# Editing a minibinder against a PqqD family protein

The target is a PqqD family protein from Xanthomonadales, or possibly one domain of it. Its binding site combines a set of strands with a neighboring helical surface.

Target sequence: MTASATKITLASRVRPSASALIQPTGDEAIVLDITGERYYGLNEVGARLWALLISNPLLEDAHHRLLDEYTVTASDLERDLITIVDHLAEAGLVSVD

Starting minibinder, 82 residues: SIFEFILEDVGDFSFDAVREYIREEYPEKAEEIIKALDELEEFMKELKKKYPNKLYMFEFEFYENENGNLLMRILKLILPER

Modelled complex:
Amino acid sequence: MTASATKITLASRVRPSASALIQPTGDEAIVLDITGERYYGLNEVGARLWALLISNPLLEDAHHRLLDEYTVTASDLERDLITIVDHLAEAGLVSVD
Amino acid sequence: SIFEFILEDVGDFSFDAVREYIREEYPEKAEEIIKALDELEEFMKELKKKYPNKLYMFEFEFYENENGNLLMRILKLILPER
């Protein structure tokens, strides 16, 4: 097991956990761990990130696609992605290779 | 845990669909439960207005008070700084 010490970079592979249930609500989403103890809201960009990771777990690919879709600098998006993925992993909602 | 069953039964989540499910399955307490959902929906709308196109997530829970009423509270907002 490597999740607790792993530094997240754009080279990381990030996979939504099988124990995470995602329910879209409009352009946003609510995510639940199957234990039912905690709920998470993802905004539009976060819900889009989740969908991209389902398609391709390479974070660099999600970074590239989100740059095309939103007005943001590459470095700001990289930091935002690493921050959010770190919190998703801490919550058990994703795994990181 | 009640909300977990709703998510599994309703499929694609819309607040209106969940309200209809709650009215059908919990008619005597439906309006109290729906108040908690209304607060969540309004919170999400307010965040969307305040932080358009910003990547963020939040953590929340539903809980029951001593009277058995379902309530909602926001535990954490993760808003990457720049």

The binder's first strand and the loop before it pair with the target backbone at Y39, G41 and N43, while nearby side chains reach the target's helices around V45 and I84. All structures and outcomes here are computed rather than measured, with each effect judged by comparing predicted interfaces.

## 1. Y56F + E59A

Binder Y56 rests against target N43 and shares backbone hydrogen bonds with it, while E59 forms a salt bridge with target R38 and touches Y40. What happens when one loses its hydroxyl and the other its charge?

The variant scores far below the starting design and is dropped. F56 keeps the N43 contacts, but A59 touches only target Y40. The lost salt bridge may contribute, though this pair cannot separate the two edits.

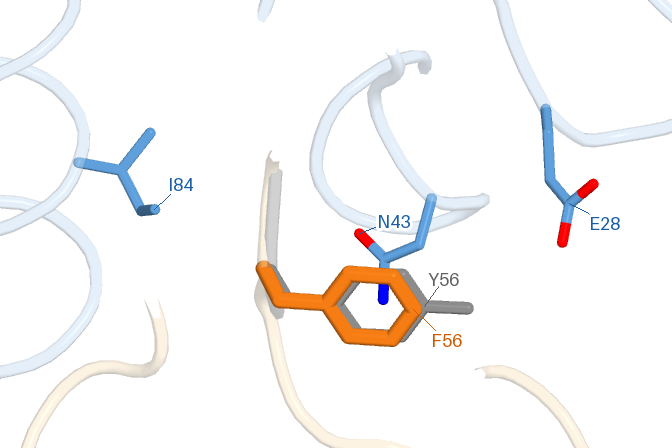
Y56F near target E28, N43 and I84, with the old side chain in gray, the new one in orange and target residues in blue. Only one of the repeated predictions is pictured each time, with dashes for its possible hydrogen bonds; only those that persist from model to model count as bonds in the text.

## 2. K48R + L55M

K48, in the binder's third helix, only grazes target D27 and E28. Loop residue L55 lies against target V45, D80, L81 and I84. How do arginine and methionine fare here?

Predicted affinity increases, and both edits are carried forward. R48 forms a salt bridge with target E28, and M55 reaches target L49 in place of D80. Arginine's broad charged group and methionine's flexible chain may each fit better, but neither is tested alone.

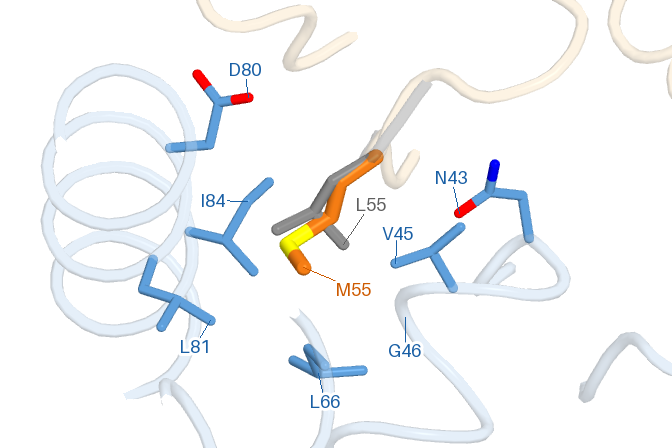
L55M among target V45, D80, L81 and I84.

## 3. Y56F

What does removing the hydroxyl of Y56, the binder's loop contact with target N43, do on its own?

It gives a far poorer predicted binder than the best design so far and is discarded. The variant cannot be placed on the target with confidence, so its contacts offer no explanation. The hydroxyl seems to matter, and Y56F could account for much of the first variant's decline.

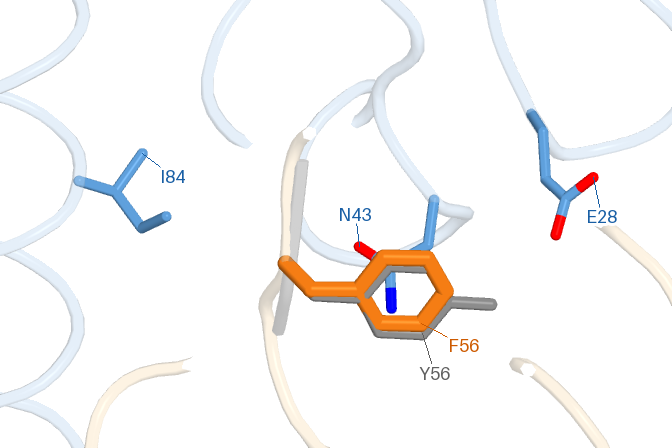
Y56F with target E28, N43 and I84.

## 4. K54R

Binder loop residue K54 has a backbone hydrogen bond to target N43. Does exchanging one positive side chain for another matter?

K54R is expected to help and joins the best design so far. The N43 bond stays. Elsewhere, binder R82 gains a salt bridge with target D76, and binder L7 loses a backbone hydrogen bond to target Q23. The effect may be indirect, since the local contacts do not explain it.

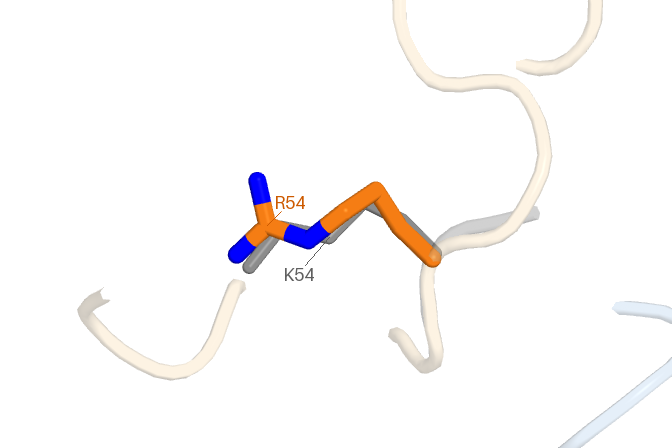
K54R, with no target residue close enough to be drawn.

## 5. F3L + F15W + M55F

Binder F3 touches target Y39, F15 brushes target T25, and M55 now sits among target V45, L49, D80, L81 and I84. What follows from a smaller side chain at the first position and bulkier ones at the others?

Predicted affinity decreases, so the edits are set aside. L3 still meets target Y39, W15 hydrogen-bonds to target T25, and F55 adds target G46. A rigid ring might suit the helical patch less than methionine does, but any of these edits could be responsible. Added contacts need not mean a better fit.

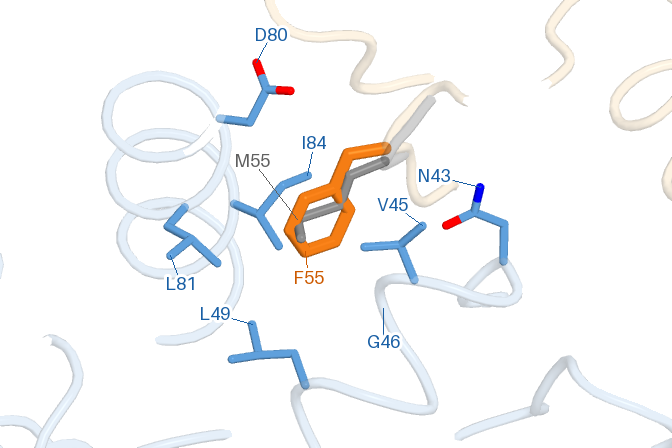
M55F among target V45, G46, L49, L81 and I84.

## 6. Y56A + E59D + E61R

Binder Y56 contacts target N43, E59 pairs with target R38, and E61 just reaches target Y39. What if the first two shrink and the third reverses its charge?

This variant scores far below the best design so far and is not kept. A56 retains the N43 contacts, D59 retains the salt bridge, and R61 stays marginal, while binder R48 loses its packing against target E28. Removing the tyrosine is a plausible cause, given variant 3.

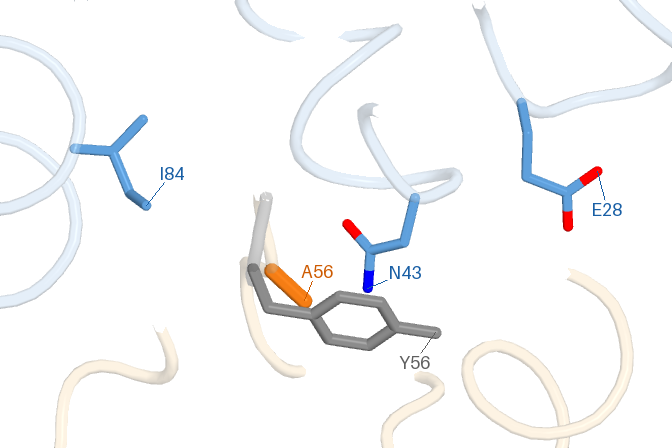
Y56A with target E28, N43 and I84.

## 7. L7Y + Y56F + E59V

L7, in the binder's first helix, leans on target Q23. How does a tyrosine there combine with edits at Y56 and E59, the partners of target N43 and R38?

Predicted affinity decreases sharply, and the variant is dropped. Y7 adds contact with target L21, but V59 cannot form the R38 salt bridge. F56 keeps its N43 contacts, yet its effect alone suggests it may be enough to cause the decline.

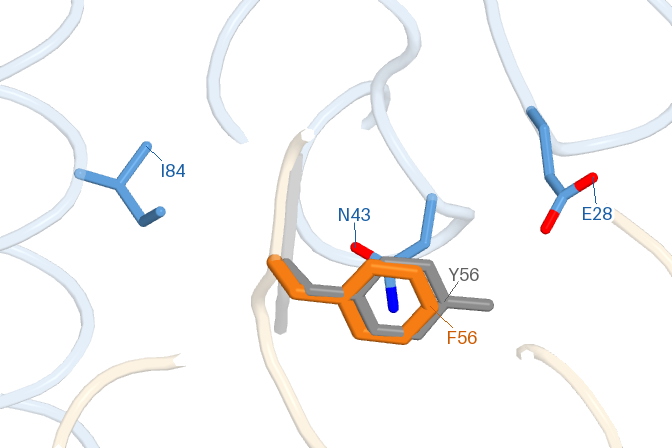
Y56F beside target E28, N43 and I84.

## 8. E8D + F60T + K76H

Binder F60 lies against target I30, Y39 and Y40 and pairs with the Y39 backbone. Binder E8 and K76 only skim target L21 and H87, respectively. What comes of editing all three?

Together they are expected to hurt considerably, and none is kept. T60 preserves the backbone bond but loses the ring's packing, and binder M44 loses target I30. D8 and H76 have no lasting target contact. Threonine is probably too small and polar to cover this hydrophobic surface, although its effect is not isolated.

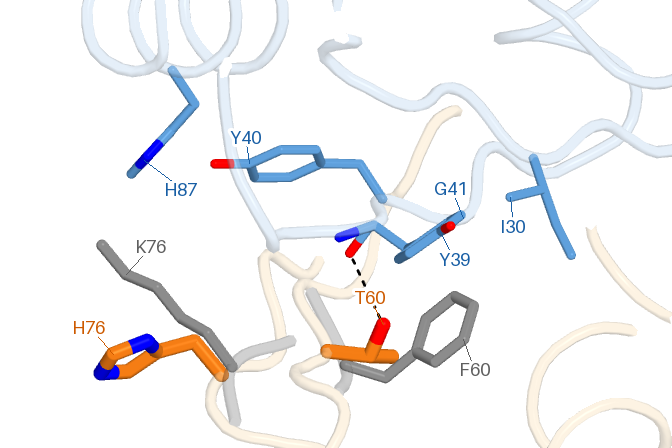
F60T and K76H with target I30, Y39, Y40, G41 and H87.

## 9. E4K + F5T + I33L

E4, in the binder's first helix, touches target L32, whereas binder F5 and I33 make no consistent target contact. How does a charge reversal fare alongside two edits outside the interface?

The variant is a better predicted binder and becomes the best design so far. K4 lies along target L32, I34 and E37, with a backbone hydrogen bond to Y39. Binder S1 gains hydrogen bonds to target E37, and a backbone bond to target Q23 shifts from binder G11 to L7. Lysine plausibly suits the acidic E37 better than glutamate does, though T5 and L33, still outside the interface, could act through the binder's fold.

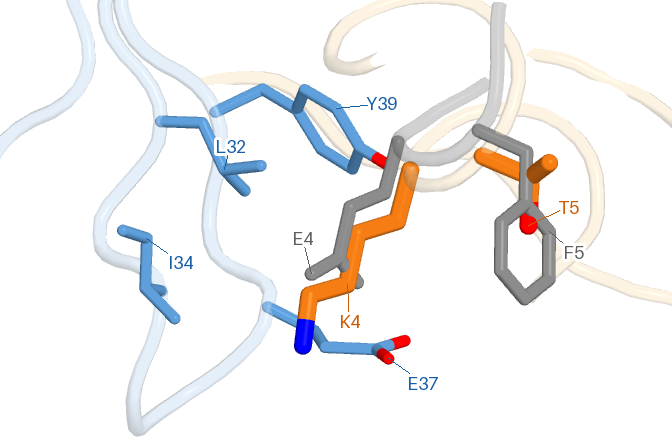
E4K and F5T with target L32, I34, E37 and Y39.

## 10. L7I + V18A + E24K

Binder L7 now contacts target L21, Q23 and L32, while V18 and E24, in the second helix, have no regular target partner. What do these edits change?

The variant scores about level with the best design so far, which stays. I7 keeps target Q23 and trades L21 and L32 for Y39, perhaps an even exchange. A18 and K24 remain outside the interface.

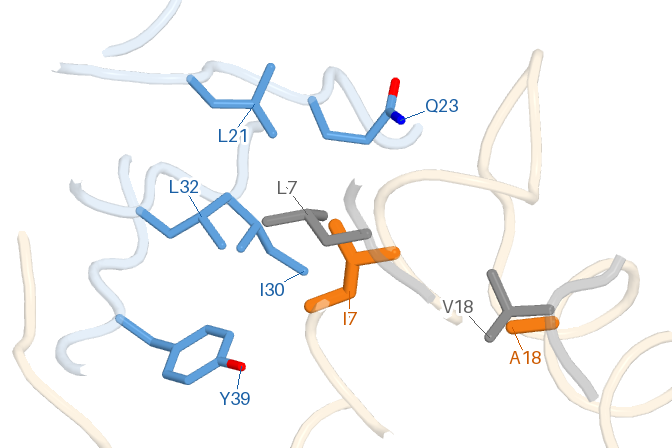
L7I and V18A with target L21, Q23, L32 and Y39.

## 11. L7I + E8K + N67K

Binder L7 meets target L21, Q23 and L32, E8 grazes target L21, and loop residue N67 has no stable target contact. What happens when isoleucine comes with two lysines?

Predicted affinity is essentially unchanged, and the edits are left behind. I7 touches target Y39 and keeps its backbone bond to Q23. K8 makes only glancing contacts and K67 none that persist, so the charges may be too peripheral to matter.

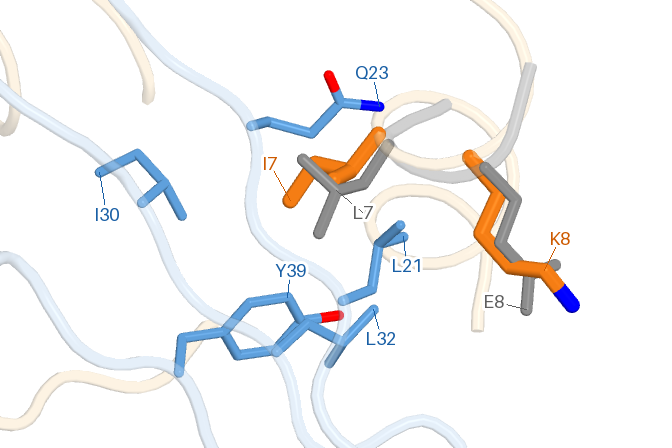
L7I and E8K with target L21, Q23, L32 and Y39.

## 12. E8K

What does reversing the charge of binder E8, at the fringe of target L21, do alone?

It is expected neither to help nor to hurt, and is not adopted. K8 settles against L21 and binder K4 gains a salt bridge with target E37, but binder L7 loses packing against target Q23. These shifts may offset each other.

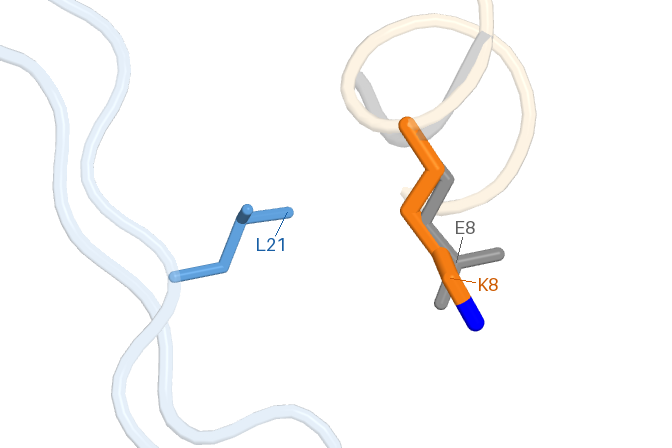
E8K beside target L21.

## 13. L7I + D12N

Binder loop residue D12 lightly contacts target Q23 and P24. What if it loses its charge while L7, against target L21, Q23 and L32, becomes isoleucine?

The result is a comparable predicted binder, so the best design so far stands. I7 again meets target Y39, and N12 keeps the same faint contacts as aspartate, suggesting that this charge contributes little.

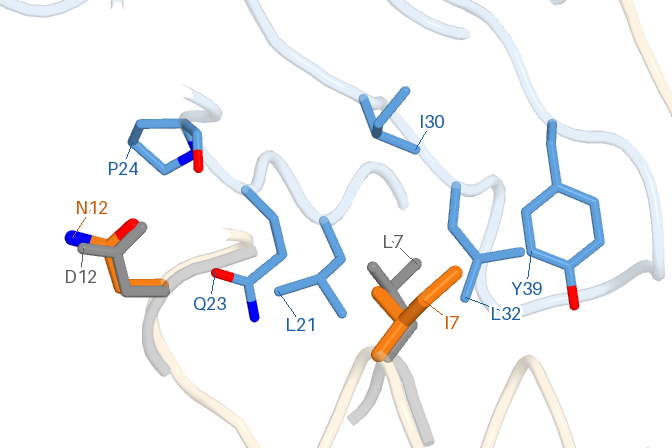
L7I and D12N with target L21, Q23, P24, L32 and Y39.

## 14. L7I + E8K + G11P

Binder G11 brushes target Q23, which L7 also contacts, and E8 skims target L21. How does a proline in this loop combine with L7I and E8K?

Predicted affinity holds about steady, and nothing is carried forward. I7 touches target Q23 and Y39, K8 meets target L21, and P11 has no lasting target contact. The loop appears to tolerate a more rigid residue.

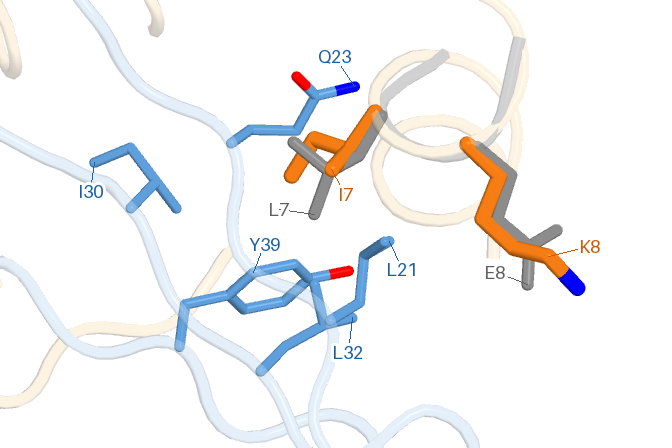
L7I and E8K near target L21, Q23, L32 and Y39.

## 15. N67K

Binder N67 has no persistent contact with the target. Does a positive charge there matter by itself?

The variant scores about the same as the best design so far and is not retained. Binder E59 gains packing against target R38, but K67 stays outside the interface, which probably explains the neutral result.

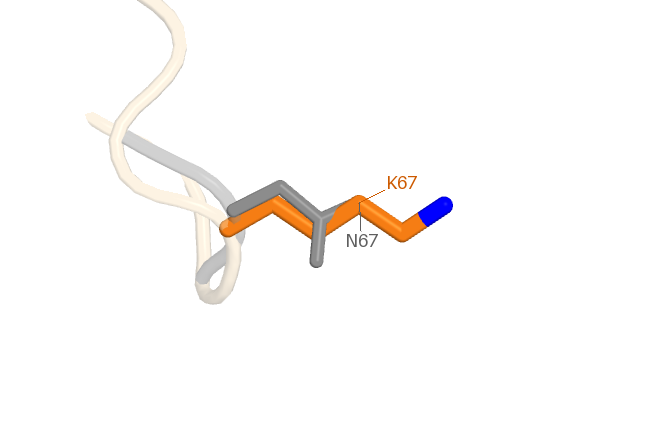
N67K, with no target residue near enough to be drawn.

## 16. F3M + F13L + Y56Q

Binder F3 now only grazes target Y39. Binder F13 rests on target Q23 and T25, with backbone hydrogen bonds to P24 and T25, and Y56 adjoins target N43. What happens without these three aromatic rings?

The variant is a far poorer predicted binder and is discarded. M3 stays marginal, and L13 loses the hydrogen bonds and merely skims target Q23 and P24. Q56 keeps the N43 contacts. Both the loosened loop and the missing tyrosine are plausible causes.

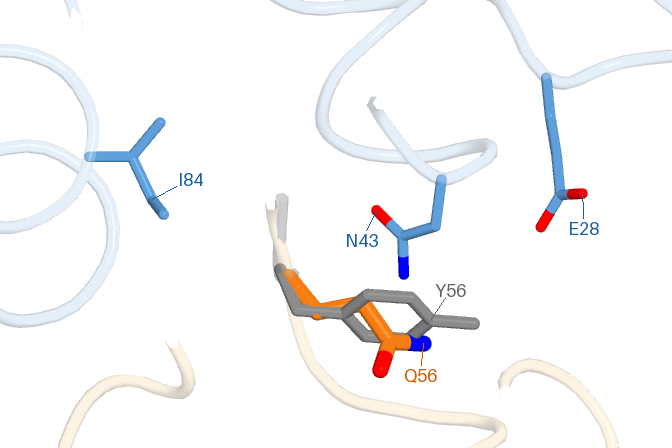
Y56Q with target E28, N43 and I84.

## 17. K49E

K49 follows R48 in the binder's third helix but has no regular target partner. What does reversing its charge do?

Predicted affinity stays about the same, and the edit is not kept. E49 also makes no sustained target contact, so its charge probably has little influence on the interface.

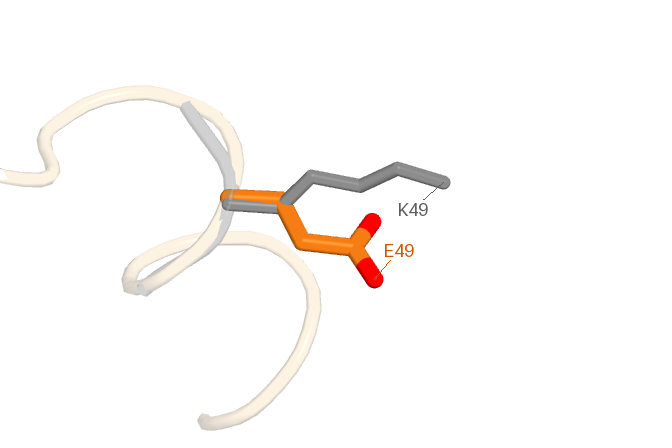
K49E, with no target residue close enough to be drawn.

## The best design and what the target wants

The overall best is variant 9, which carries E4K + F5T + I33L + K48R + K54R + L55M. It scores far above the starting design, and its interface is predicted with confidence.

Final sequence: SIFKTILEDVGDFSFDAVREYIREEYPEKAEELIKALDELEEFMKELRKKYPNRMYMFEFEFYENENGNLLMRILKLILPER

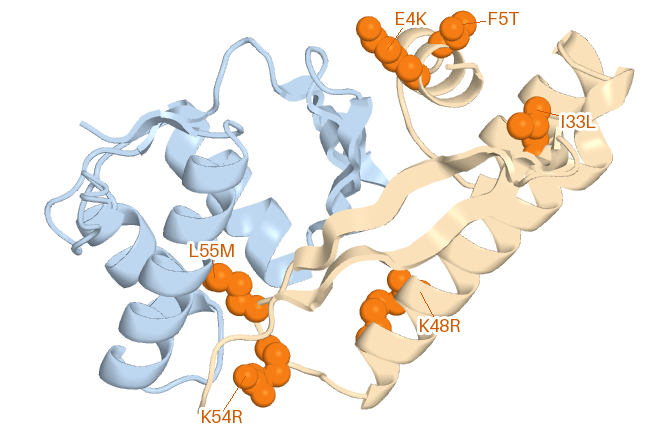
The whole final complex, with the target in pale blue, the binder in pale orange and side chains that differ from the start as orange spheres.

The predictions favor a binder whose Y56, F58 and F60 pair with the target backbone at N43, G41 and Y39. Position 56 prefers tyrosine: every variant replacing it scores far lower, although the contacts do not reveal why. Position 60 appears to need a large hydrophobic side chain over target I30, Y39 and Y40. An acidic residue at binder position 59 preserves the salt bridge with target R38, though its value is never isolated.

Around this core, the favored design covers the target's helices with nonpolar M55, M57, I78 and P80. It also places positive R48 and K4 near target E28 and E37, each introduced as part of a combined edit. Arginine is favored over lysine at binder position 54 in a direct comparison.

The predictions argue against replacing Y56 and, less directly, against removing the rings of F60 or F13. They show little to gain from L7I or from charge edits at peripheral binder positions such as 8, 49 and 67.